# Substitutions in a minibinder against an Alteromonadales histidine phosphatase

The target is a histidine phosphatase superfamily (Branch 1) protein from Alteromonadales.

Target sequence: MKGLIGSLLVLLATLHSPLAGADSAPSADVTQASMPLVVFLVRHAEKQQPGKDPELTQEGRDRARDLANLLQSAQIEAVHSTDFARTRATAGPTAAALNIELSLYDPFKLKAFANTLKRRGGRHLVVGHSNTTPALVTLLGGEAGDSIDDASEFDRLYVITQGGGVVETVLLRYGEP

Starting binder: QEEEEEEEPKEYEINGKKITVYPKPKKDPKNGREYYEGEDKDGNIVSVYRVSPDDPNTFIIFF

The two are predicted to dock like this:
């Protein structure tokens, strides 16, 4: 199961072949309408020196506030974080601004979490880590692209949309570089 | 060679980095999750997690 995470990711991406998604959704009646999904994914913001559970730096707290500002009109319905001080603090300003209770997810169960998001639909912010965030992009059927440089990159914002049998990935940069 | 007791730190390659993993597990008091103390080449301490109970030599760090 372990080494097959990559194959699951590829499978999800390849199964959205244009054969089914040309211009029509012949499969859908009203009761089978697609579950629209929009997921905004970020790594946690800048953190203090390595340790058991490092907090954000002031720079990281500023980035978390920039994220909340950026997402204020995105109609986020749920905010998700792993249970680390840095990820919770990155998600916190967005959750607070939207009056949403922060939800925790298990970074060891990313496939199950991705499946839960796809079943629920809706608009989500997901805060993770330089290794789990691109993995989750792929599990959602997206294109993760290059790895995140864990030493220096805190400004990636992945936007995954899923609907009508089509998954799209947009990579943005936010806040200070 | 009788110093080969299972209690000695060992070096692993984790996410492309060489990390010395100290064998005594610790528990996160907030959620009870088991972790290990690791040390990178610069002496920085990191939390290291076992990927699966069934694979005792594979670890992950959340960056």
């Amino acid at each position: 199961m372990k080494g097959l995470i990559g194959s699951l990711l590829v499978l999800l991406a390849t199964l959205h072949s244009p054969l089914a998604g040309a211009d029509s959704a012949p499969s859908a009646d009203v009761t089978q309408a697609s579950m629209p999904l929009v997921v905004f994914l970020v790594r946690h913001a800048e953190k203090q020196q390595p340790g058991k559970d490092p907090e954000l730096t002031q720079e990281g707290r500023d980035r978390a506030r920039d994220l909340a500002n950026l997402l204020q009109s995105a109609q986020i319905e749920a905010v998700h974080s792993t249970d680390f001080a840095r990820t919770r603090a990155t998600a916190g300003p967005t959750a607070a601004a939207l009056n949403i209770e922060l939800s925790l997810y298990d970074p060891f169960k990313l496939k199950a979490f991705a499946n839960t998001l796809k079943r629920r639909g809706g608009r989500h912010l997901v805060v993770g880590h330089s290794n789990t965030t691109p993995a989750l992009v792929t599990l959602l059927g997206g294109e993760a692209g290059d790895s995140i440089d864990d030493a220096s990159e805190f400004d990636r914002l992945y936007v995954i949309t899923q609907g009508g049998g089509v998954v799209e990935t947009v990579l943005l940069r936010y806040g200070e570089p | 060679q009788e110093e080969e007791e299972e209690e000695e730190p060992k070096e692993y390659e984790i996410n492309g980095k060489k990390i010395t993993v100290y064998p005594k597990p610790k528990k996160d008091p907030k959620n009870g999750r088991e972790y290990y103390e690791g040390e990178d080449k610069d002496g920085n301490i990191v939390s290291v997690y076992r990927v699966s109970p069934d694979d005792p030599n594979t670890f992950i760090i959340f960056f």

All structures and binding effects here are computed, and none has been measured.

## 1. Y35T+I45L

Computed binding goes down sharply with Y35T+I45L. In the starting binder, Tyr35 rests against target Lys52, and Ile45, on the next strand, shares a backbone hydrogen bond with target Gly51. The mutant cannot be placed reliably, so the cause remains open.

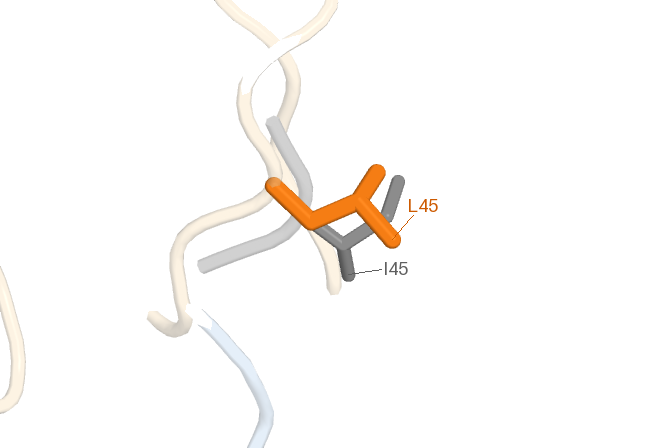
I45L laid onto the earlier pose, with the old side chain gray and the new orange; target residues, blue elsewhere, are too distant to draw. Only one of the repeated predictions is pictured each time, with dashes for its possible hydrogen bonds; a bond that most other predictions lack is treated as absent in the text.

## 2. K30N+F62Q

K30N+F62Q is predicted to be very damaging. Binder Lys30 lies against target Asp83, while binder Phe62, in the C-terminal tail, nestles among target Phe84, Pro107, Phe108, His129 and Thr132. Polar glutamine probably suits that aromatic pocket poorly, though no dependable complex emerges to show it.

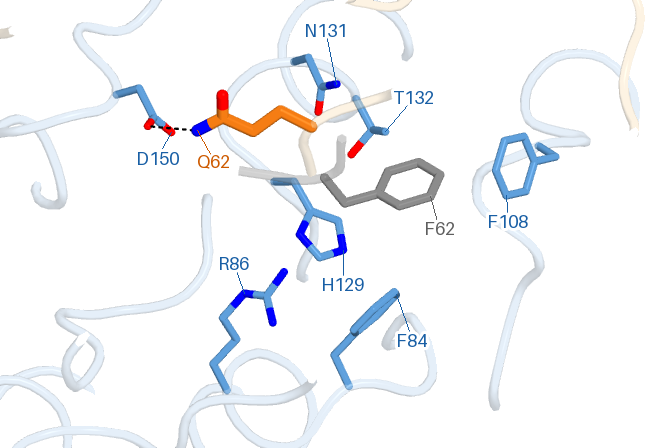
F62Q with target residues including Phe84, Phe108 and His129.

## 3. K26Q+K30F

K26Q+K30F comes out ahead in the prediction and becomes the best design so far. Binder position 26, previously without a steady partner, now hydrogen-bonds to target Lys52. In a binder loop, Phe30 keeps the contact with target Asp83, adds Leu104, Tyr105 and Asp106, and removes a positive charge near target Arg88. Either substitution could account for the gain.

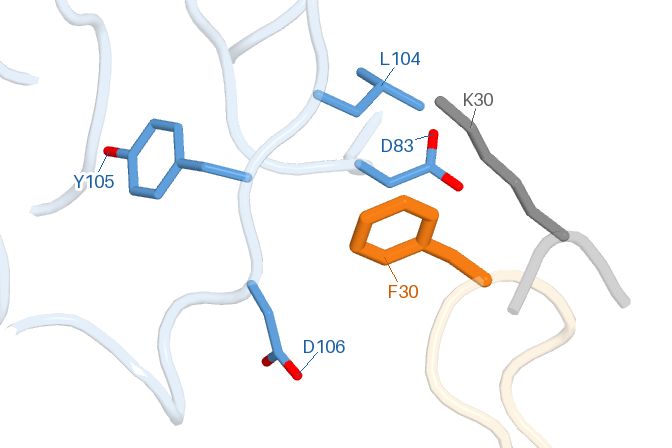
K30F beside target Asp83, Leu104, Tyr105 and Asp106, with the old binder laid onto the new pose.

## 4. E37L+F62L+F63I

E37L+F62L+F63I falls far behind in the prediction. Binder Glu37 has no lasting contact, whereas Phe62 fills the pocket and Phe63 bonds through its backbone to target Arg43, Ser130 and Asn131. Leucine may underfill the pocket, but the mutant's placement is too uncertain to tell.

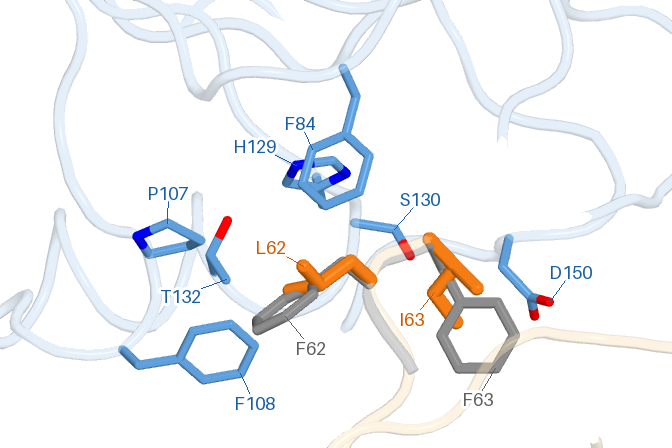
F62L+F63I with target residues including Phe84, Phe108, Ser130 and Asp150.

## 5. K17Q+Y49F+F63Y

With K17Q+Y49F+F63Y, computed binding goes down. Binder Phe49 retains tyrosine's contacts with target Phe84 and Phe108, and binder Tyr63 adds a backbone bond to target His44. The likelier costs are the lost salt bridge from binder Lys17 to target Asp150 and the lost bond from binder Gln26 to target Lys52.

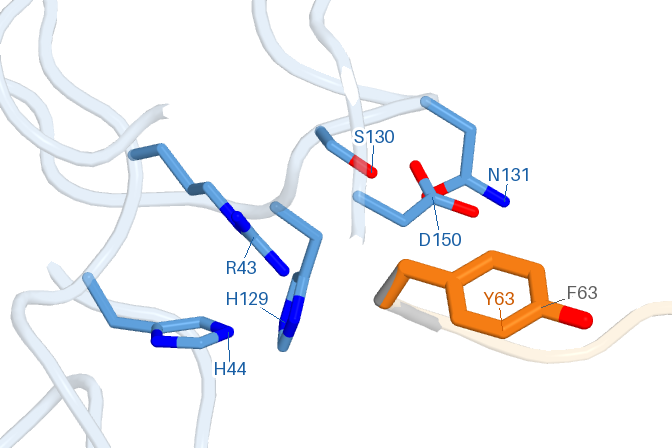
F63Y with target residues including Arg43, His44, Ser130 and Asp150.

## 6. I60F+F62W

The prediction for I60F+F62W is severely damaging. Binder Ile60 and Phe62 both lean on target Phe108, so enlarging them together may crowd the tail. No trustworthy model of the mutant complex is available to check this.

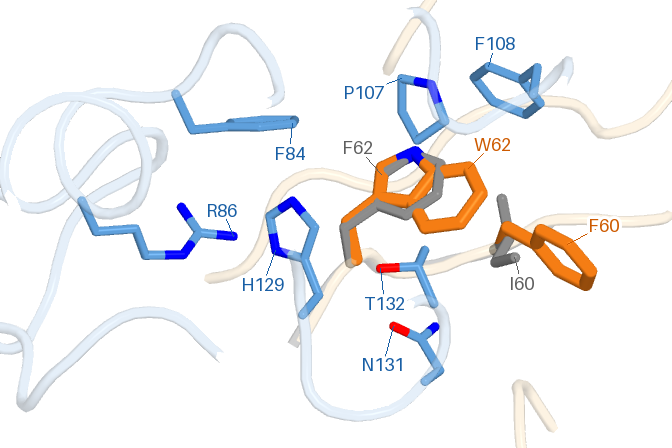
I60F+F62W near target Phe84, Pro107, Phe108 and neighbours.

## 7. K17R+I60F+F62N

Computed binding drops steeply for K17R+I60F+F62N, and its bound position is unresolved. Arginine preserves the charge that binder Lys17 offers target Asp150. Small, polar asparagine in place of the binder's pocket-filling Phe62 is a stronger suspect, although I60F may contribute.

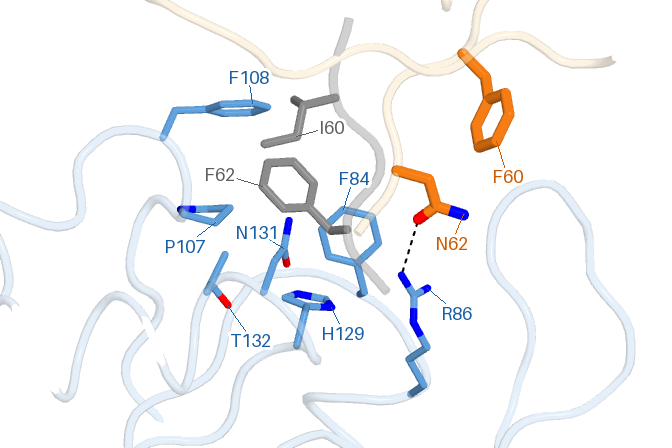
I60F+F62N with target residues including Phe84, Phe108 and His129.

## 8. N31T+Y49W

N31T+Y49W is predicted to be advantageous and is carried forward. Binder Asn31 only grazes target Asp106 and Phe108, while threonine settles against Asp106. On a binder strand, Trp49 meets target Phe84 and Phe108 as tyrosine does, and its larger ring may cover them better. The two effects cannot be separated.

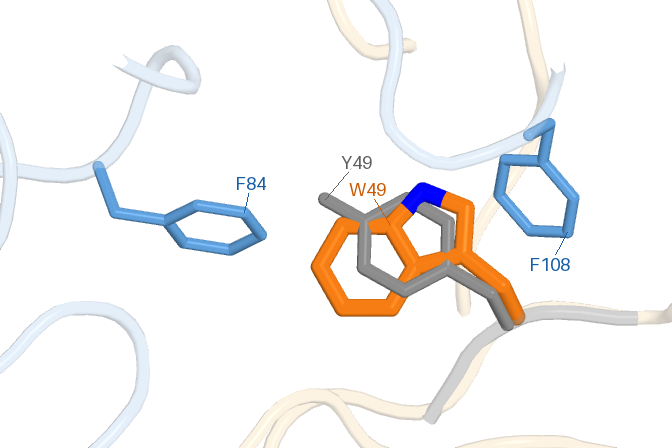
Y49W beside target Phe84 and Phe108.

## 9. K17N+D28L+F30Y

K17N+D28L+F30Y comes out behind in the prediction. Binder Leu28 replaces a like-charge pairing with packing against target Asp83, and binder Thr31 shifts there from target Asp106. However, binder Asn17 loses the salt bridge to target Asp150, and binder Tyr30 trades target Tyr105 and Asp106 for Arg88 and a backbone bond to Asp83. The losses may outweigh the charge relief.

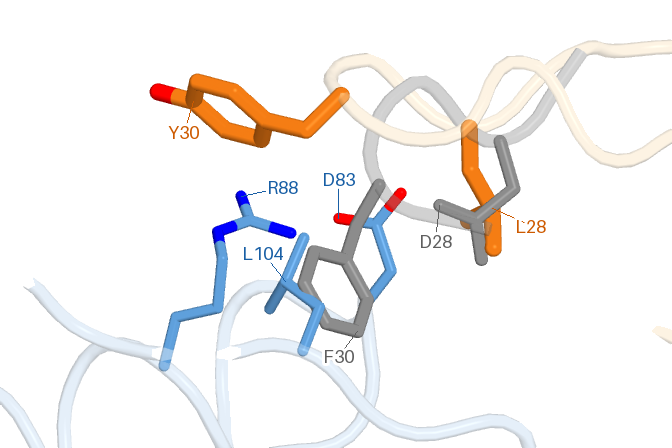
D28L+F30Y beside target Asp83, Arg88 and Leu104, with the old binder laid onto the new pose.

## 10. D28R+S47W

D28R+S47W sends computed binding far down. Binder Arg28 forms a salt bridge with target Asp83 but approaches the target's positive Arg88. Binder Trp47 keeps serine's bond to the target Lys52 backbone and presses against Lys52, Asp53 and Phe84. Its bulk may disturb the fit, since binder Ile45 loses packing against target Gly51.

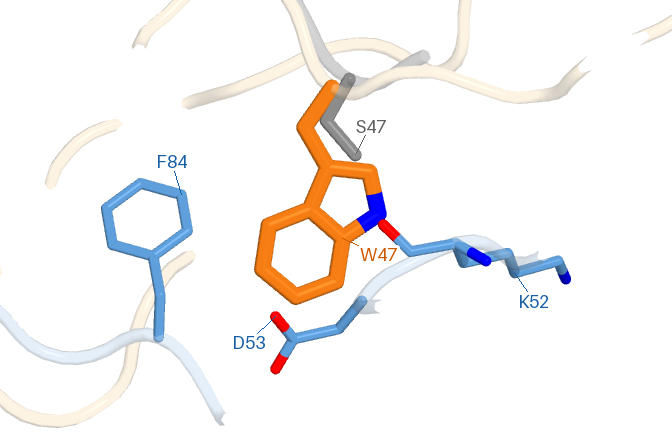
S47W beside target Lys52, Asp53 and Phe84.

## 11. N15Q+T58R+F63E

Computed binding goes up with N15Q+T58R+F63E, now the best design so far. In the binder's loops, Gln15 just brushes target Asn131 and position 58 remains unengaged. The binder's Glu63 backbone bonds to target Arg43 and His44 instead of Arg43, Ser130 and Asn131. An acid may suit the surroundings of Arg43 despite nearby target Asp150, but the contacts give no clear explanation.

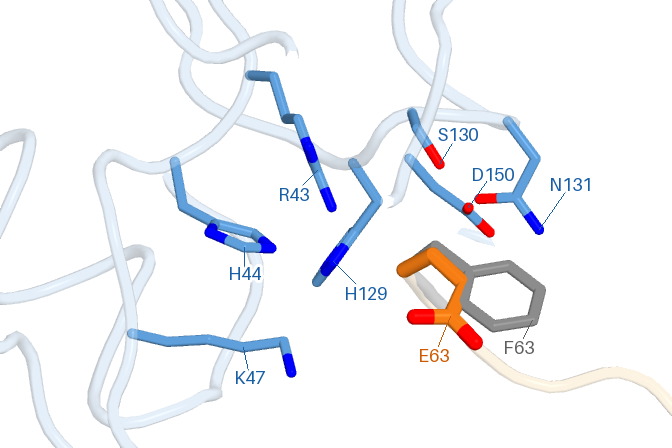
F63E with target residues including Arg43, His44, Lys47 and Asp150.

## 12. F62W+E63A

F62W+E63A is predicted to be tolerated, with essentially no change, and is not kept. Binder Trp62 retains phenylalanine's pocket contacts and adds target Asn131. Binder Ala63 no longer touches target Asp150 but gains backbone bonds to target Ser130 and Asn131. This suggests that the last residue works largely through its backbone, though opposing effects could cancel.

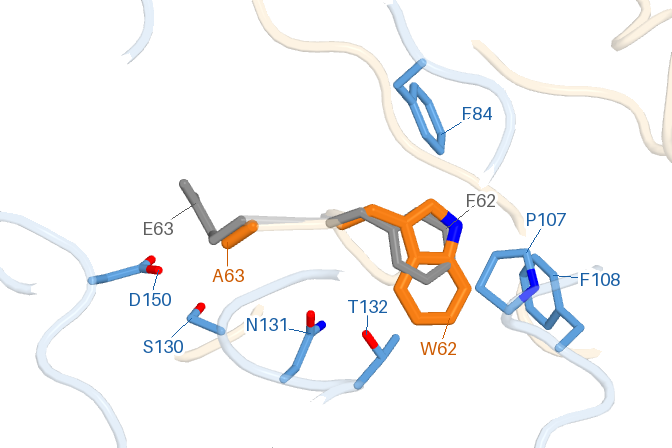
F62W+E63A with target residues including Phe84, Phe108, Ser130 and Asn131.

## 13. F30Y+I45Y

The prediction puts F30Y+I45Y behind. Binder Tyr30 stays against target Asp83 and Leu104 but loses Tyr105. Binder Tyr45 lies against target Gly51 and Lys52 without isoleucine's backbone bond to Gly51. Either loss could matter.

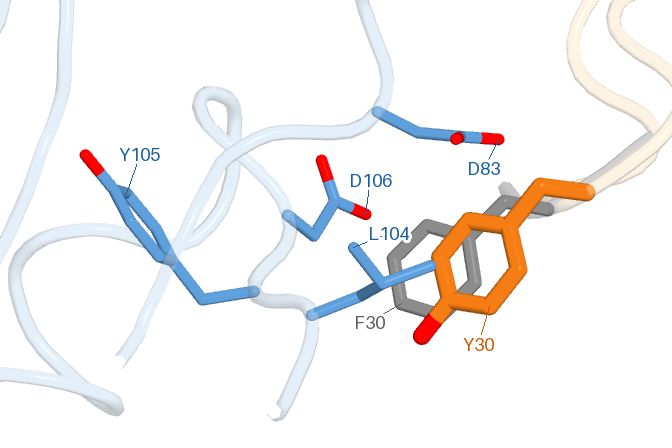
F30Y beside target Asp83, Leu104, Tyr105 and Asp106.

## 14. R33L+I45L

R33L+I45L is predicted to be highly damaging. Binder Leu33 still touches target Phe108 but cannot make arginine's salt bridge to target Asp106. Binder Leu45 preserves the backbone bond to target Gly51. The lost charge is a plausible cause, yet I45L also appears in mutant 1, so isoleucine's strand-favoring branching may matter.

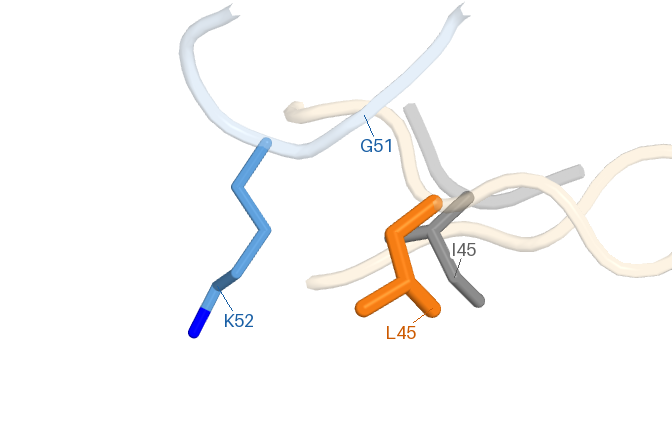
I45L beside target Gly51 and Lys52.

## 15. F30R+F62W

For F30R+F62W, computed binding goes down. Binder Arg30 gains a salt bridge to target Asp83 but gives up target Leu104 and Tyr105. Binder Trp62 makes the same contacts as in mutant 12, which points tentatively to the missing ring at position 30.

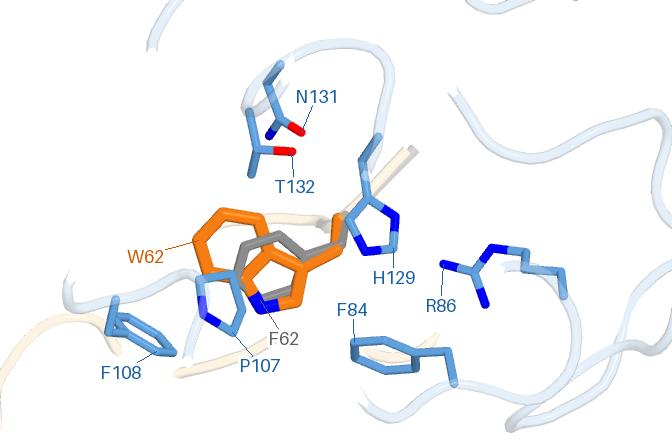
F62W with target residues including Phe84, Phe108 and Asn131.

## 16. Y35S+F62Y

Y35S+F62Y comes out far behind in the prediction. Binder Ser35 loses only a faint touch on target Lys52, and binder Tyr62 keeps phenylalanine's partners. The contacts do not explain the drop, though burying a hydroxyl in the pocket may be costly.

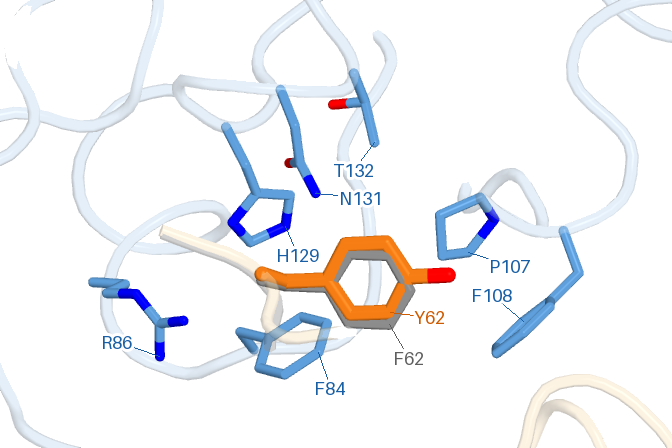
F62Y with target residues including Phe84, His129 and Thr132.

## 17. R33K+F62Y

R33K+F62Y lowers computed binding greatly. Binder Lys33 remains against target Phe108 but, despite its charge, loses the bridge to target Asp106. Binder Tyr62 again keeps the pocket contacts. Its recurrence strengthens suspicion of the hydroxyl without isolating it.

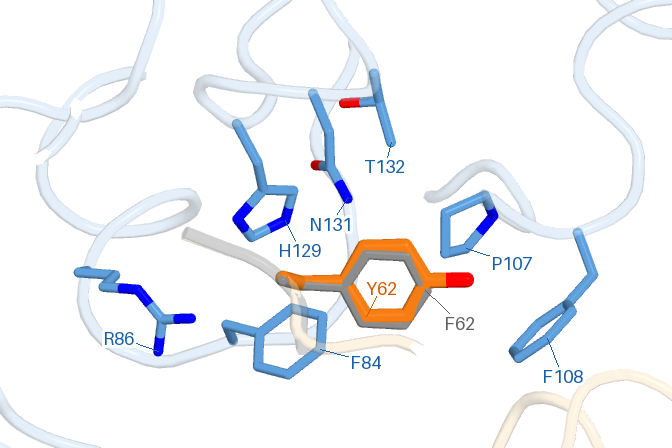
F62Y near target Arg86, Pro107, Phe108 and neighbours.

## 18. Y35I+R50A

Y35I+R50A comes out ahead in the prediction and is kept. Binder Ile35 drops the marginal contact with target Lys52, and binder Ala50, like arginine, only skims target Phe108. Elsewhere, binder Thr31 gains target Phe108, Phe30 leaves target Asp83, and Arg33 loses its bridge to target Asp106. That bridge therefore seems dispensable, and the gain may be indirect.

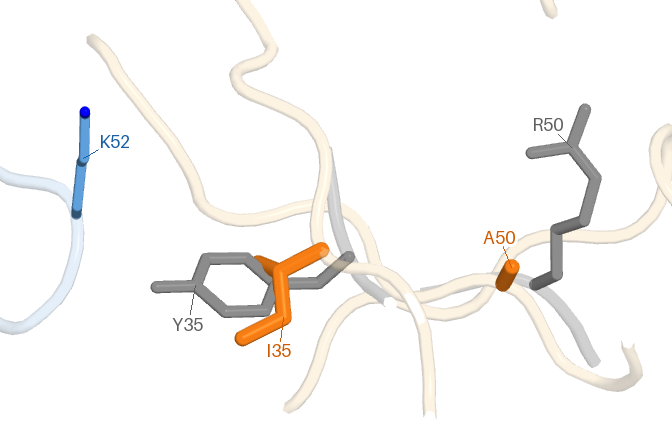
Y35I+R50A with target Lys52.

## 19. F30R+T31I

F30R+T31I is predicted to be strongly damaging. Binder Arg30 abandons target Leu104, Tyr105 and Asp106 for Asp83, bringing its charge near target Arg88. Binder Ile31 holds target Phe108 but loses Asp106. The loop appears to lose much of its grip on this stretch.

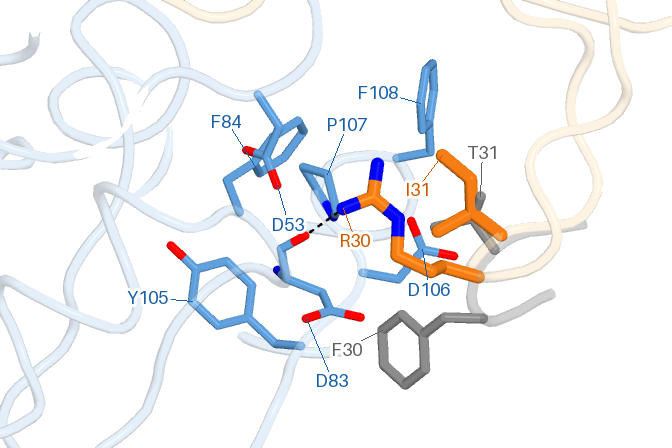
F30R+T31I with target residues including Asp83, Tyr105, Asp106 and Phe108.

## What the predictions favor

Mutant 18 is the best overall, with computed binding far above the start and a confidently modelled interface. It carries N15Q+K26Q+K30F+N31T+Y35I+Y49W+R50A+T58R+F63E.

Final binder: QEEEEEEEPKEYEIQGKKITVYPKPQKDPFTGREIYEGEDKDGNIVSVWAVSPDDPNRFIIFE

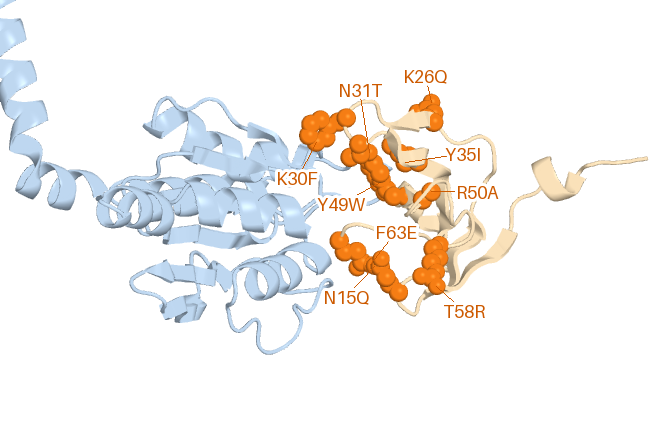
The final complex, with the target pale blue, the binder pale orange and side chains that differ from the start as orange spheres.

The predictions favor an aromatic centre to the interface, though no substitution is tested alone. Binder Phe62 fills the pocket around target Phe84, Phe108 and His129, while binder Trp49 covers both phenylalanines. Binder Phe30 lies along target Leu104 to Asp106, and binder Thr31, Arg33 and Ile60 gather around target Phe108.

Polar contacts complete the site. Binder Lys17 pairs with target Asp150, and binder Glu37 with target Lys52. The binder's branched Ile45 and small Ser47 bond to the target backbone at Gly51 and Lys52. The backbone of binder Glu63 reaches target Arg43, His44 and Ser130, and its side chain seems less constrained.

The predictions disfavor mutants with aliphatic or polar residues at binder position 62, tyrosine included, while tryptophan is tolerated there only alongside E63A. They also weigh against mutants that replace Phe30, Arg33 or Ile45, neutralize Lys17, or add bulk at binder positions 47 and 60.